Tuning a nanobody against an ArsR family regulator

The target is an ArsR family transcriptional regulator from Actinomycetes.

Target sequence: MAPVADLHTVLQALADPVRLEMVRRLAAGGDGPVRCSALYDGVSKSTASHHFKTLREAGITRRSYVDGVVHHTLRRDELEEALPGVVTSIVTALD

Starting nanobody, numbered sequentially along the chain: QVQLVESGGGSVQAGGSLRLSCAASGVESIIFLMGWFRQAPGKQREFVAAILWDGDTTYYADSVKGRFTITRDNAKNTMYLQMDSLKPEDTAVYYCNAFAFDASRRFDFYWGQGTQVTVSS

A model of the two together, with the target as the first chain:
Amino acid sequence: MAPVADLHTVLQALADPVRLEMVRRLAAGGDGPVRCSALYDGVSKSTASHHFKTLREAGITRRSYVDGVVHHTLRRDELEEALPGVVTSIVTALD
Amino acid sequence: QVQLVESGGGSVQAGGSLRLSCAASGVESIIFLMGWFRQAPGKQREFVAAILWDGDTTYYADSVKGRFTITRDNAKNTMYLQMDSLKPEDTAVYYCNAFAFDASRRFDFYWGQGTQVTVSS
Repeated sequence: MAPVADLHTVLQALADPVRLEMVRRLAAGGDGPVRCSALYDGVSKSTASHHFKTLREAGITRRSYVDGVVHHTLRRDELEEALPGVVTSIVTALD
Repeated sequence: QVQLVESGGGSVQAGGSLRLSCAASGVESIIFLMGWFRQAPGKQREFVAAILWDGDTTYYADSVKGRFTITRDNAKNTMYLQMDSLKPEDTAVYYCNAFAFDASRRFDFYWGQGTQVTVSS
């Protein structure tokens, strides 16, 4: 599992509208894993997969499997520890 | 579009001080983060400091902690970098950057053209 990236890398990962919406939906939910298909629309599955890879490599999300189905989780505590206020401020602006 | 203009660069002796400014124009909403990067000849651009829009949450590279202070004035959309106790290794082009919403509700990065800081021993 990749460490949380530096400030600029995390912000670059959040600069894409599809990735930003994925993170917004994760932030709006509880702390548990969220099914991959619930986190996007309007793009192909392969496009969404590339976006999730970008988020994972920046250390923003982690991937897991629940009953064989891909799920994603926002690494809230790790993000807040490494980059206080960054992800929370960005998500709040989307409301 | 957000446009960033740096000022305040120049030459000083080691131990001296400079204050950099970065003014943002074309802002339609909030600039969530403003910051500084620097690039010395032959090196990669490196992070120096950043400040969130709350004016209180700041980040500093270890190499500048205790010597540099970043502040911002949201009414003017202007950020400042007070650089004290300057060392020759601080010599670089300093770039202002901002992370902001555009009109299409997308975040984007904006960069200034850079300002030269030269510190002589």

Every structure and outcome here is a computational prediction, and none has been measured in the lab.

What does Phe99Met do in the nanobody's CDR3? Predicted binding is reduced. Phe99 rests against the target's Leu11, Ala15 and Ile90, while methionine keeps only Leu11. A thin, flexible chain probably covers this hydrophobic surface less well than a broad ring. The starting design remains the template, the best design so far, on which the next swap is made.

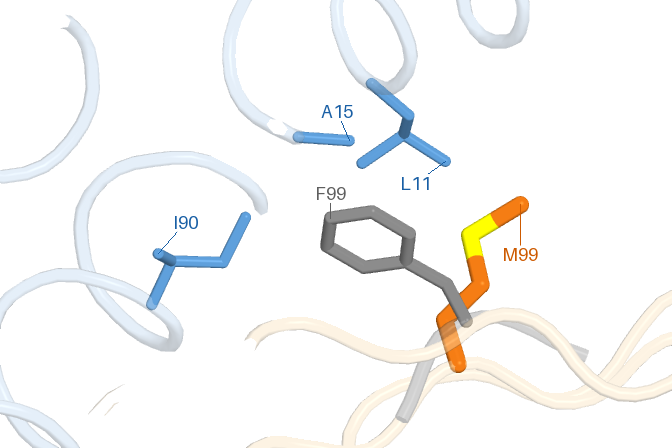
Phe99Met beside target Leu11, Ala15 and Ile90, with the old side chain gray, the new one orange and target residues blue. In every panel, a dashed line is a polar contact in that particular model; the text counts only contacts that most of the models share.

How about Phe109Glu, further along CDR3? Predicted binding is greatly improved, and this variant becomes the template. The phenylalanine lies against the target's His8, Leu11 and Gln12, whereas glutamate hydrogen bonds to His8 and Gln12. These polar helix residues seem better served by a carboxylate than by a ring. The nanobody's Phe99 also shifts, leaving Ile90 and picking up His8 and Gln12.

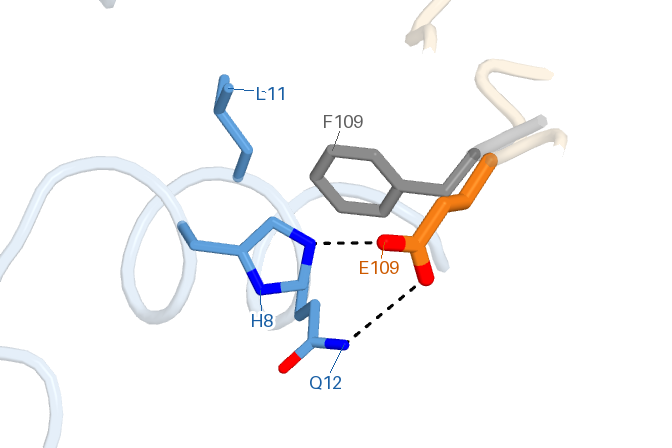
Phe109Glu with target His8, Leu11 and Gln12.

What follows from Phe107Leu, also in CDR3? The swap improves predicted binding and is carried forward. Phe107 touches the target's Leu11, Leu14, Ala15 and Ile90; leucine keeps just Leu14 and Ala15, while the nanobody's Leu52 regains a contact with target Gly85. The narrower footprint does not explain the gain, though a smaller hydrophobic side chain may settle in more easily.

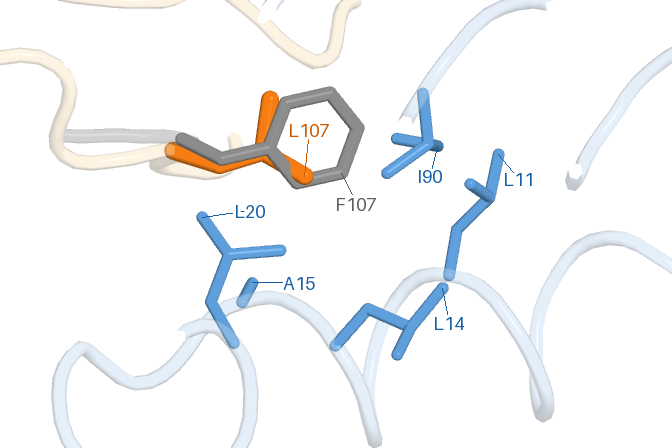
Phe107Leu among target Leu11, Leu14, Ala15, Leu20 and Ile90.

What is the effect of Asn97Ala, at the base of CDR3? Predicted binding is reduced, so Asn97 stays. The asparagine only grazes target His8, and alanine has no lasting contact. Elsewhere, the nanobody's Leu107 gains a backbone hydrogen bond to Ala15, but its Phe32 loses Val86 and its Leu52 loses Gly85 and Val86. Asn97 may therefore help position the binding loops.

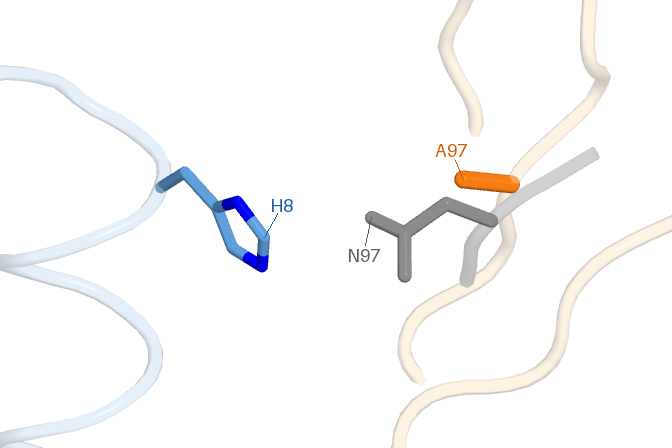
Asn97Ala near target His8.

How does Phe99Asp fare? Predicted binding is sharply reduced, and the swap is dropped. In the template, Phe99 spans the target's His8, Leu11, Gln12 and Ala15. With aspartate, the model cannot place the nanobody reliably, so there are no new contacts to read. Burying a short, charged side chain against Leu11 and Ala15 would plausibly be costly.

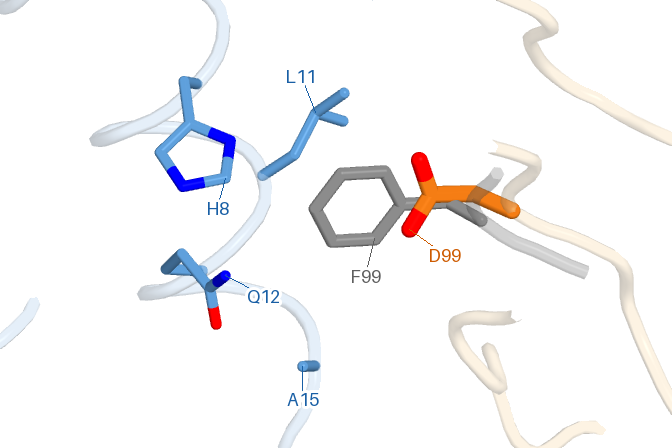
Phe99Asp with target His8, Leu11, Gln12 and Ala15.

Over in CDR1, what does Phe32Ile bring? It brings improved predicted binding and a new template. Phe32 contacts the target's Leu11, Val86, Ser89 and Ile90, while isoleucine keeps to Ser89 and Ile90. The nanobody's Phe101 now reaches Ile90 too, so the more compact side chain may leave its neighbor room to pack against this helix.

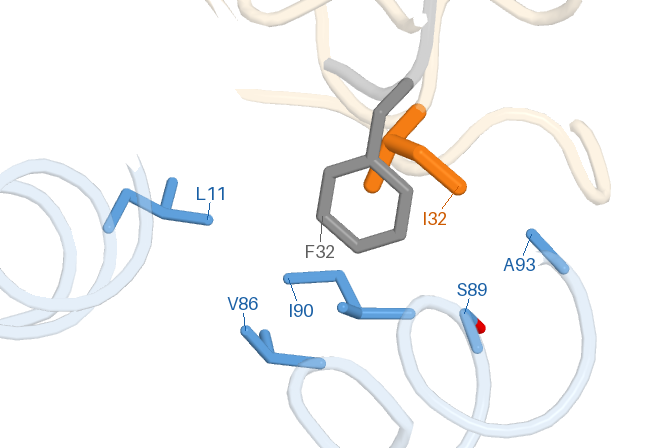
Phe32Ile among target Leu11, Val86, Ser89, Ile90 and Ala93.

And Phe101Ser, in the middle of CDR3? This variant has reduced predicted binding and is set aside. Phe101 covers the target's Ile90, Ala93 and Leu94, a nonpolar helix face that probably needs a sizable hydrophobic partner. Serine just brushes Ala93. The nanobody's Ile32 and Arg106 also lose Ser89 and Pro17 respectively, and its Arg105 comes close to the like charge of target Arg24.

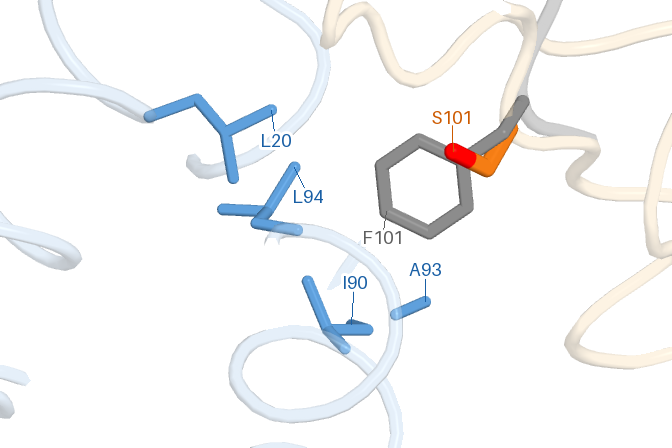
Phe101Ser with target Leu20, Ile90, Ala93 and Leu94.

What happens with Thr57Ile in CDR2? Predicted binding is essentially unchanged, and the template keeps its threonine. Thr57 hardly meets target Pro84, whereas isoleucine packs against it, and the nanobody's Phe101 picks up Leu20. Extra hydrophobic contact with this target loop apparently adds little.

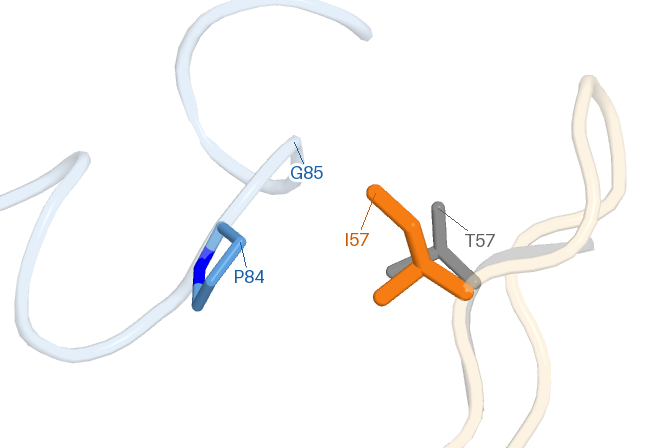
Thr57Ile beside target Pro84 and Gly85.

Staying in CDR2, what comes of Tyr59Phe? Predicted binding stays about the same, and Tyr59 is retained. Both rings sit against the target's Leu7, Leu83, Pro84 and Val86, but only tyrosine hydrogen bonds to the Pro84 backbone. That suggests the ring's packing matters more than the hydroxyl.

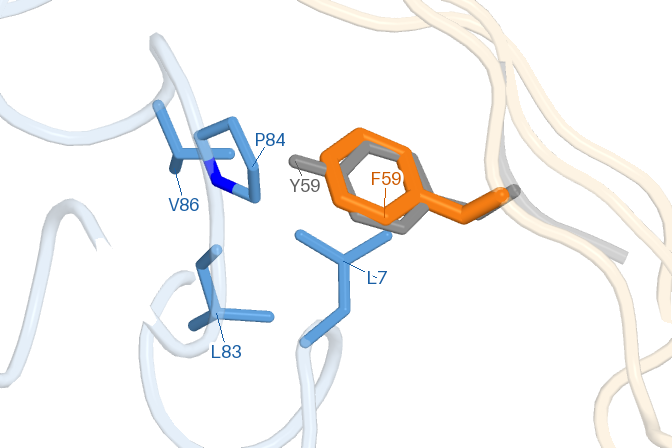
Tyr59Phe with target Leu7, Leu83, Pro84 and Val86.

What does the model make of Phe99Asn? Predicted binding is greatly reduced, leaving the template as it is. Of the ring's partners, His8, Leu11, Gln12 and Ala15, asparagine holds only Leu11. The nanobody's Leu107 also loses Ala15, and its Glu109 loses the hydrogen bond to Gln12. A small polar group seems a poor substitute even without a charge, perhaps because the ring also steadies its neighbors.

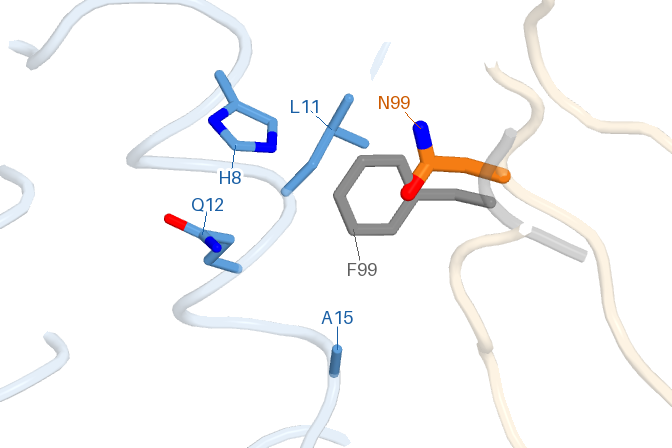
Phe99Asn with target His8, Leu11, Gln12 and Ala15.

Where does Glu109Asp lead? It leads to reduced predicted binding, so glutamate stays. Glu109 hydrogen bonds to the target's His8 and Gln12, while aspartate only skims them. The charge is the same but the side chain is one carbon shorter, which points to reach as the likely difference.

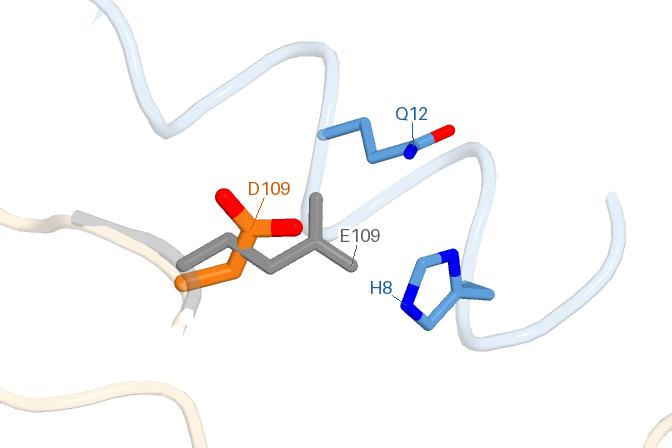
Glu109Asp facing target His8 and Gln12.

How does Leu107Val compare with the template? Its predicted binding is much reduced, and it is not kept. Leu107 contacts the target's Leu14 and Ala15, but valine reaches only Ala15. The nanobody's Ile32 also slips off Ser89, and its Phe101 off Ile90. Valine is hydrophobic but appears too short, so the earlier gain from shrinking this side chain has a limit.

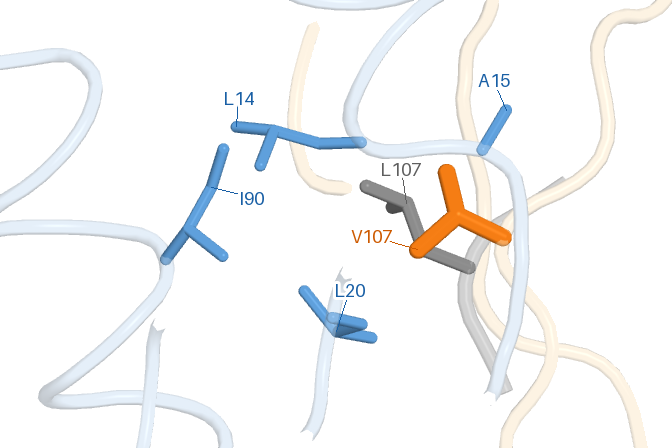
Leu107Val among target Leu14, Ala15, Leu20 and Ile90.

What about Leu107Glu? Predicted binding is again heavily reduced, and leucine remains. Glutamate gives up Leu14 and Ala15 and finds no stable partner on the target. The pose changes too: the nanobody's Phe101 moves from Ala93 and Leu94 over to Leu11, Leu14 and Ala15, and its Arg106 leaves Pro17. The charge that suits position 109 seems out of place on this nonpolar patch.

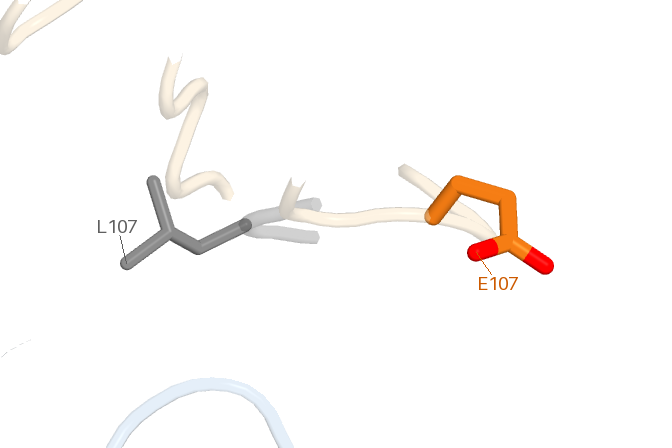
Leu107Glu, with the old nanobody laid onto the new pose and no target residue near enough to draw.

What does Arg105Ser do to CDR3? It leaves predicted binding roughly unchanged and is not adopted. Arg105 hydrogen bonds to the backbone of target Ala93 and leans on Leu94, while serine makes only glancing contact with Leu20 and Leu94. The arginine's interactions near the end of the target chain look dispensable.

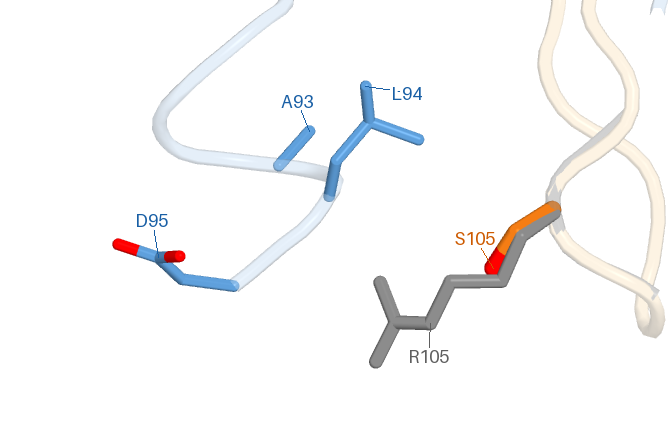
Arg105Ser near target Ala93, Leu94 and Asp95.

Back in CDR2, how does Leu52Ala turn out? Predicted binding is strongly reduced, so the template keeps Leu52. Leucine nestles against the target's Gly85 and Val86, where a loop meets a helix, and alanine holds neither. A new hydrogen bond from the nanobody's Trp53 to target Ser89 does not appear to make up for the lost packing.

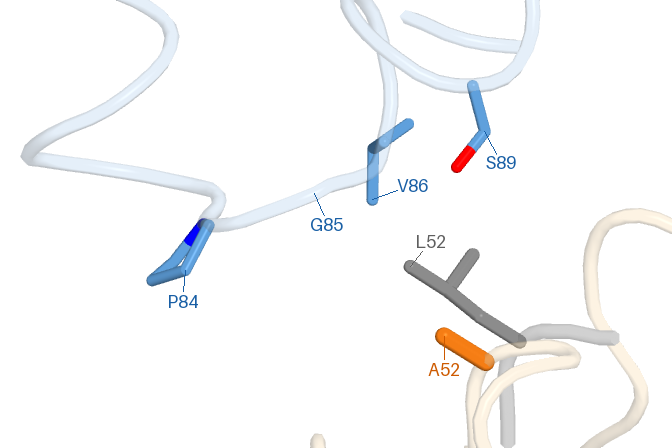
Leu52Ala with target Pro84, Gly85, Val86 and Ser89.

What results from Phe99Ile? The result is greatly reduced predicted binding, and Phe99 stays. Where the ring covers the target's His8, Leu11, Gln12 and Ala15, isoleucine scarcely reaches Leu11, and the nanobody's Glu109 loses its hydrogen bond to Gln12. Taken with methionine, aspartate and asparagine, this suggests that the position needs the ring's size and flat shape as well as its hydrophobicity.

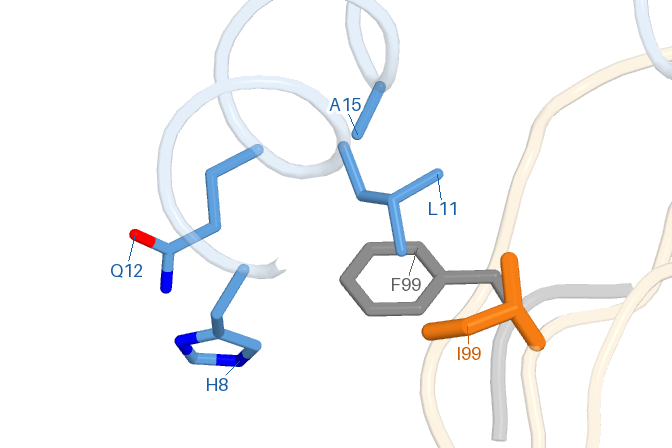
Phe99Ile with target His8, Leu11, Gln12 and Ala15.

How does Arg105Lys play out? Predicted binding is effectively unchanged, and the template stands. Lysine still packs against target Leu94, but hydrogen bonds to the backbone of Leu94 and Asp95 in place of Ala93. With serine also tolerated, neither charge nor length seems to count for much here.

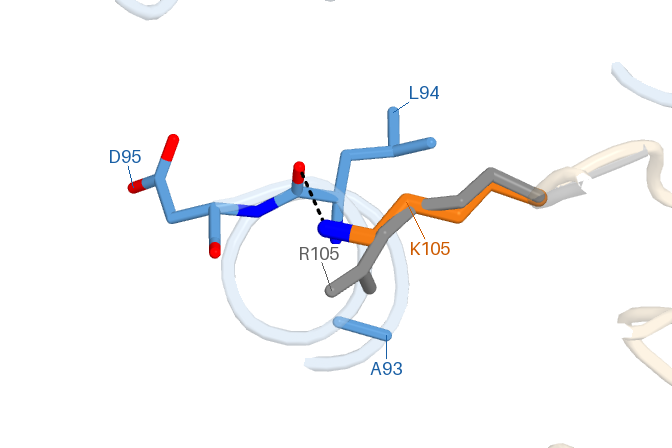
Arg105Lys near target Ala93, Leu94 and Asp95.

What happens with Leu52Tyr? Predicted binding is reduced by a wide margin, and the swap is discarded. Tyrosine keeps leucine's contacts with the target's Gly85 and Val86 and adds Leu7, while the nanobody's Ile32 loses Ile90. These contacts alone do not explain so large a drop. The bulkier ring may crowd the interface, which, together with the alanine result, would imply a narrow window for size.

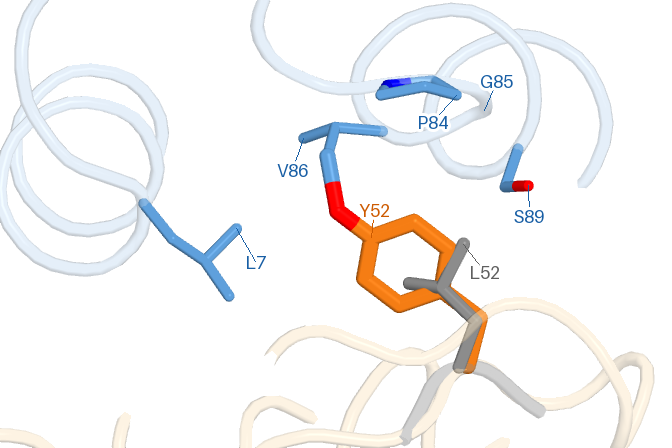
Leu52Tyr among target Leu7, Pro84, Gly85, Val86 and Ser89.

The best design overall combines Phe109Glu, Phe107Leu and Phe32Ile. Its predicted binding is greatly improved over the start, and its interface is modelled with confidence.

Final sequence: QVQLVESGGGSVQAGGSLRLSCAASGVESIIILMGWFRQAPGKQREFVAAILWDGDTTYYADSVKGRFTITRDNAKNTMYLQMDSLKPEDTAVYYCNAFAFDASRRLDEYWGQGTQVTVSS

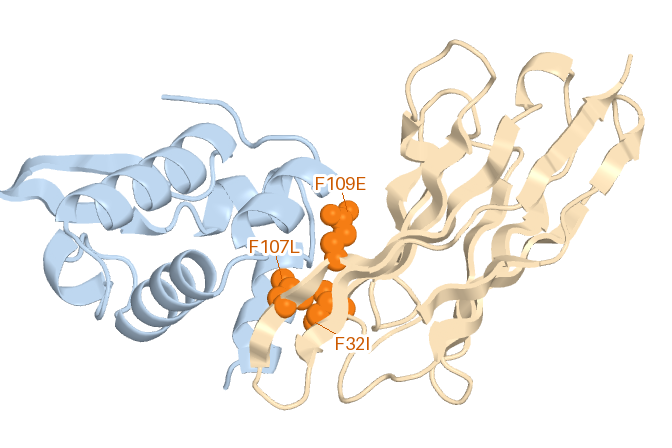
The whole final complex, with the target pale blue, the nanobody pale orange and the side chains that differ from the start as orange spheres.

For this target, the predictions favor well-fitted hydrophobic packing with a polar anchor beside it. On the helix bearing the target's His8, Leu11 and Gln12, they favor an aromatic ring at nanobody position 99 and a glutamate at 109, long enough to hydrogen bond to His8 and Gln12. Leucine at 107 suits the neighboring Leu14 and Ala15. Along the target's stretch from Gly85 to Leu94, they favor leucine at 52, a compact isoleucine at 32 and a large hydrophobic side chain at 101.

Asn97 is worth keeping despite its faint contact. Positions 57 and 105 tolerate the swaps tried, and the ring at 59 can do without its hydroxyl. The nanobody's Leu33, Phe37 and Phe47 pack around target Leu7, His8 and Leu11, and its Arg106 against Pro17, but these positions are untested. The predictions argue against polar or charged replacements at 99, 101 and 107, a shorter acid at 109, and side chains smaller or bulkier than leucine at 52 and 107.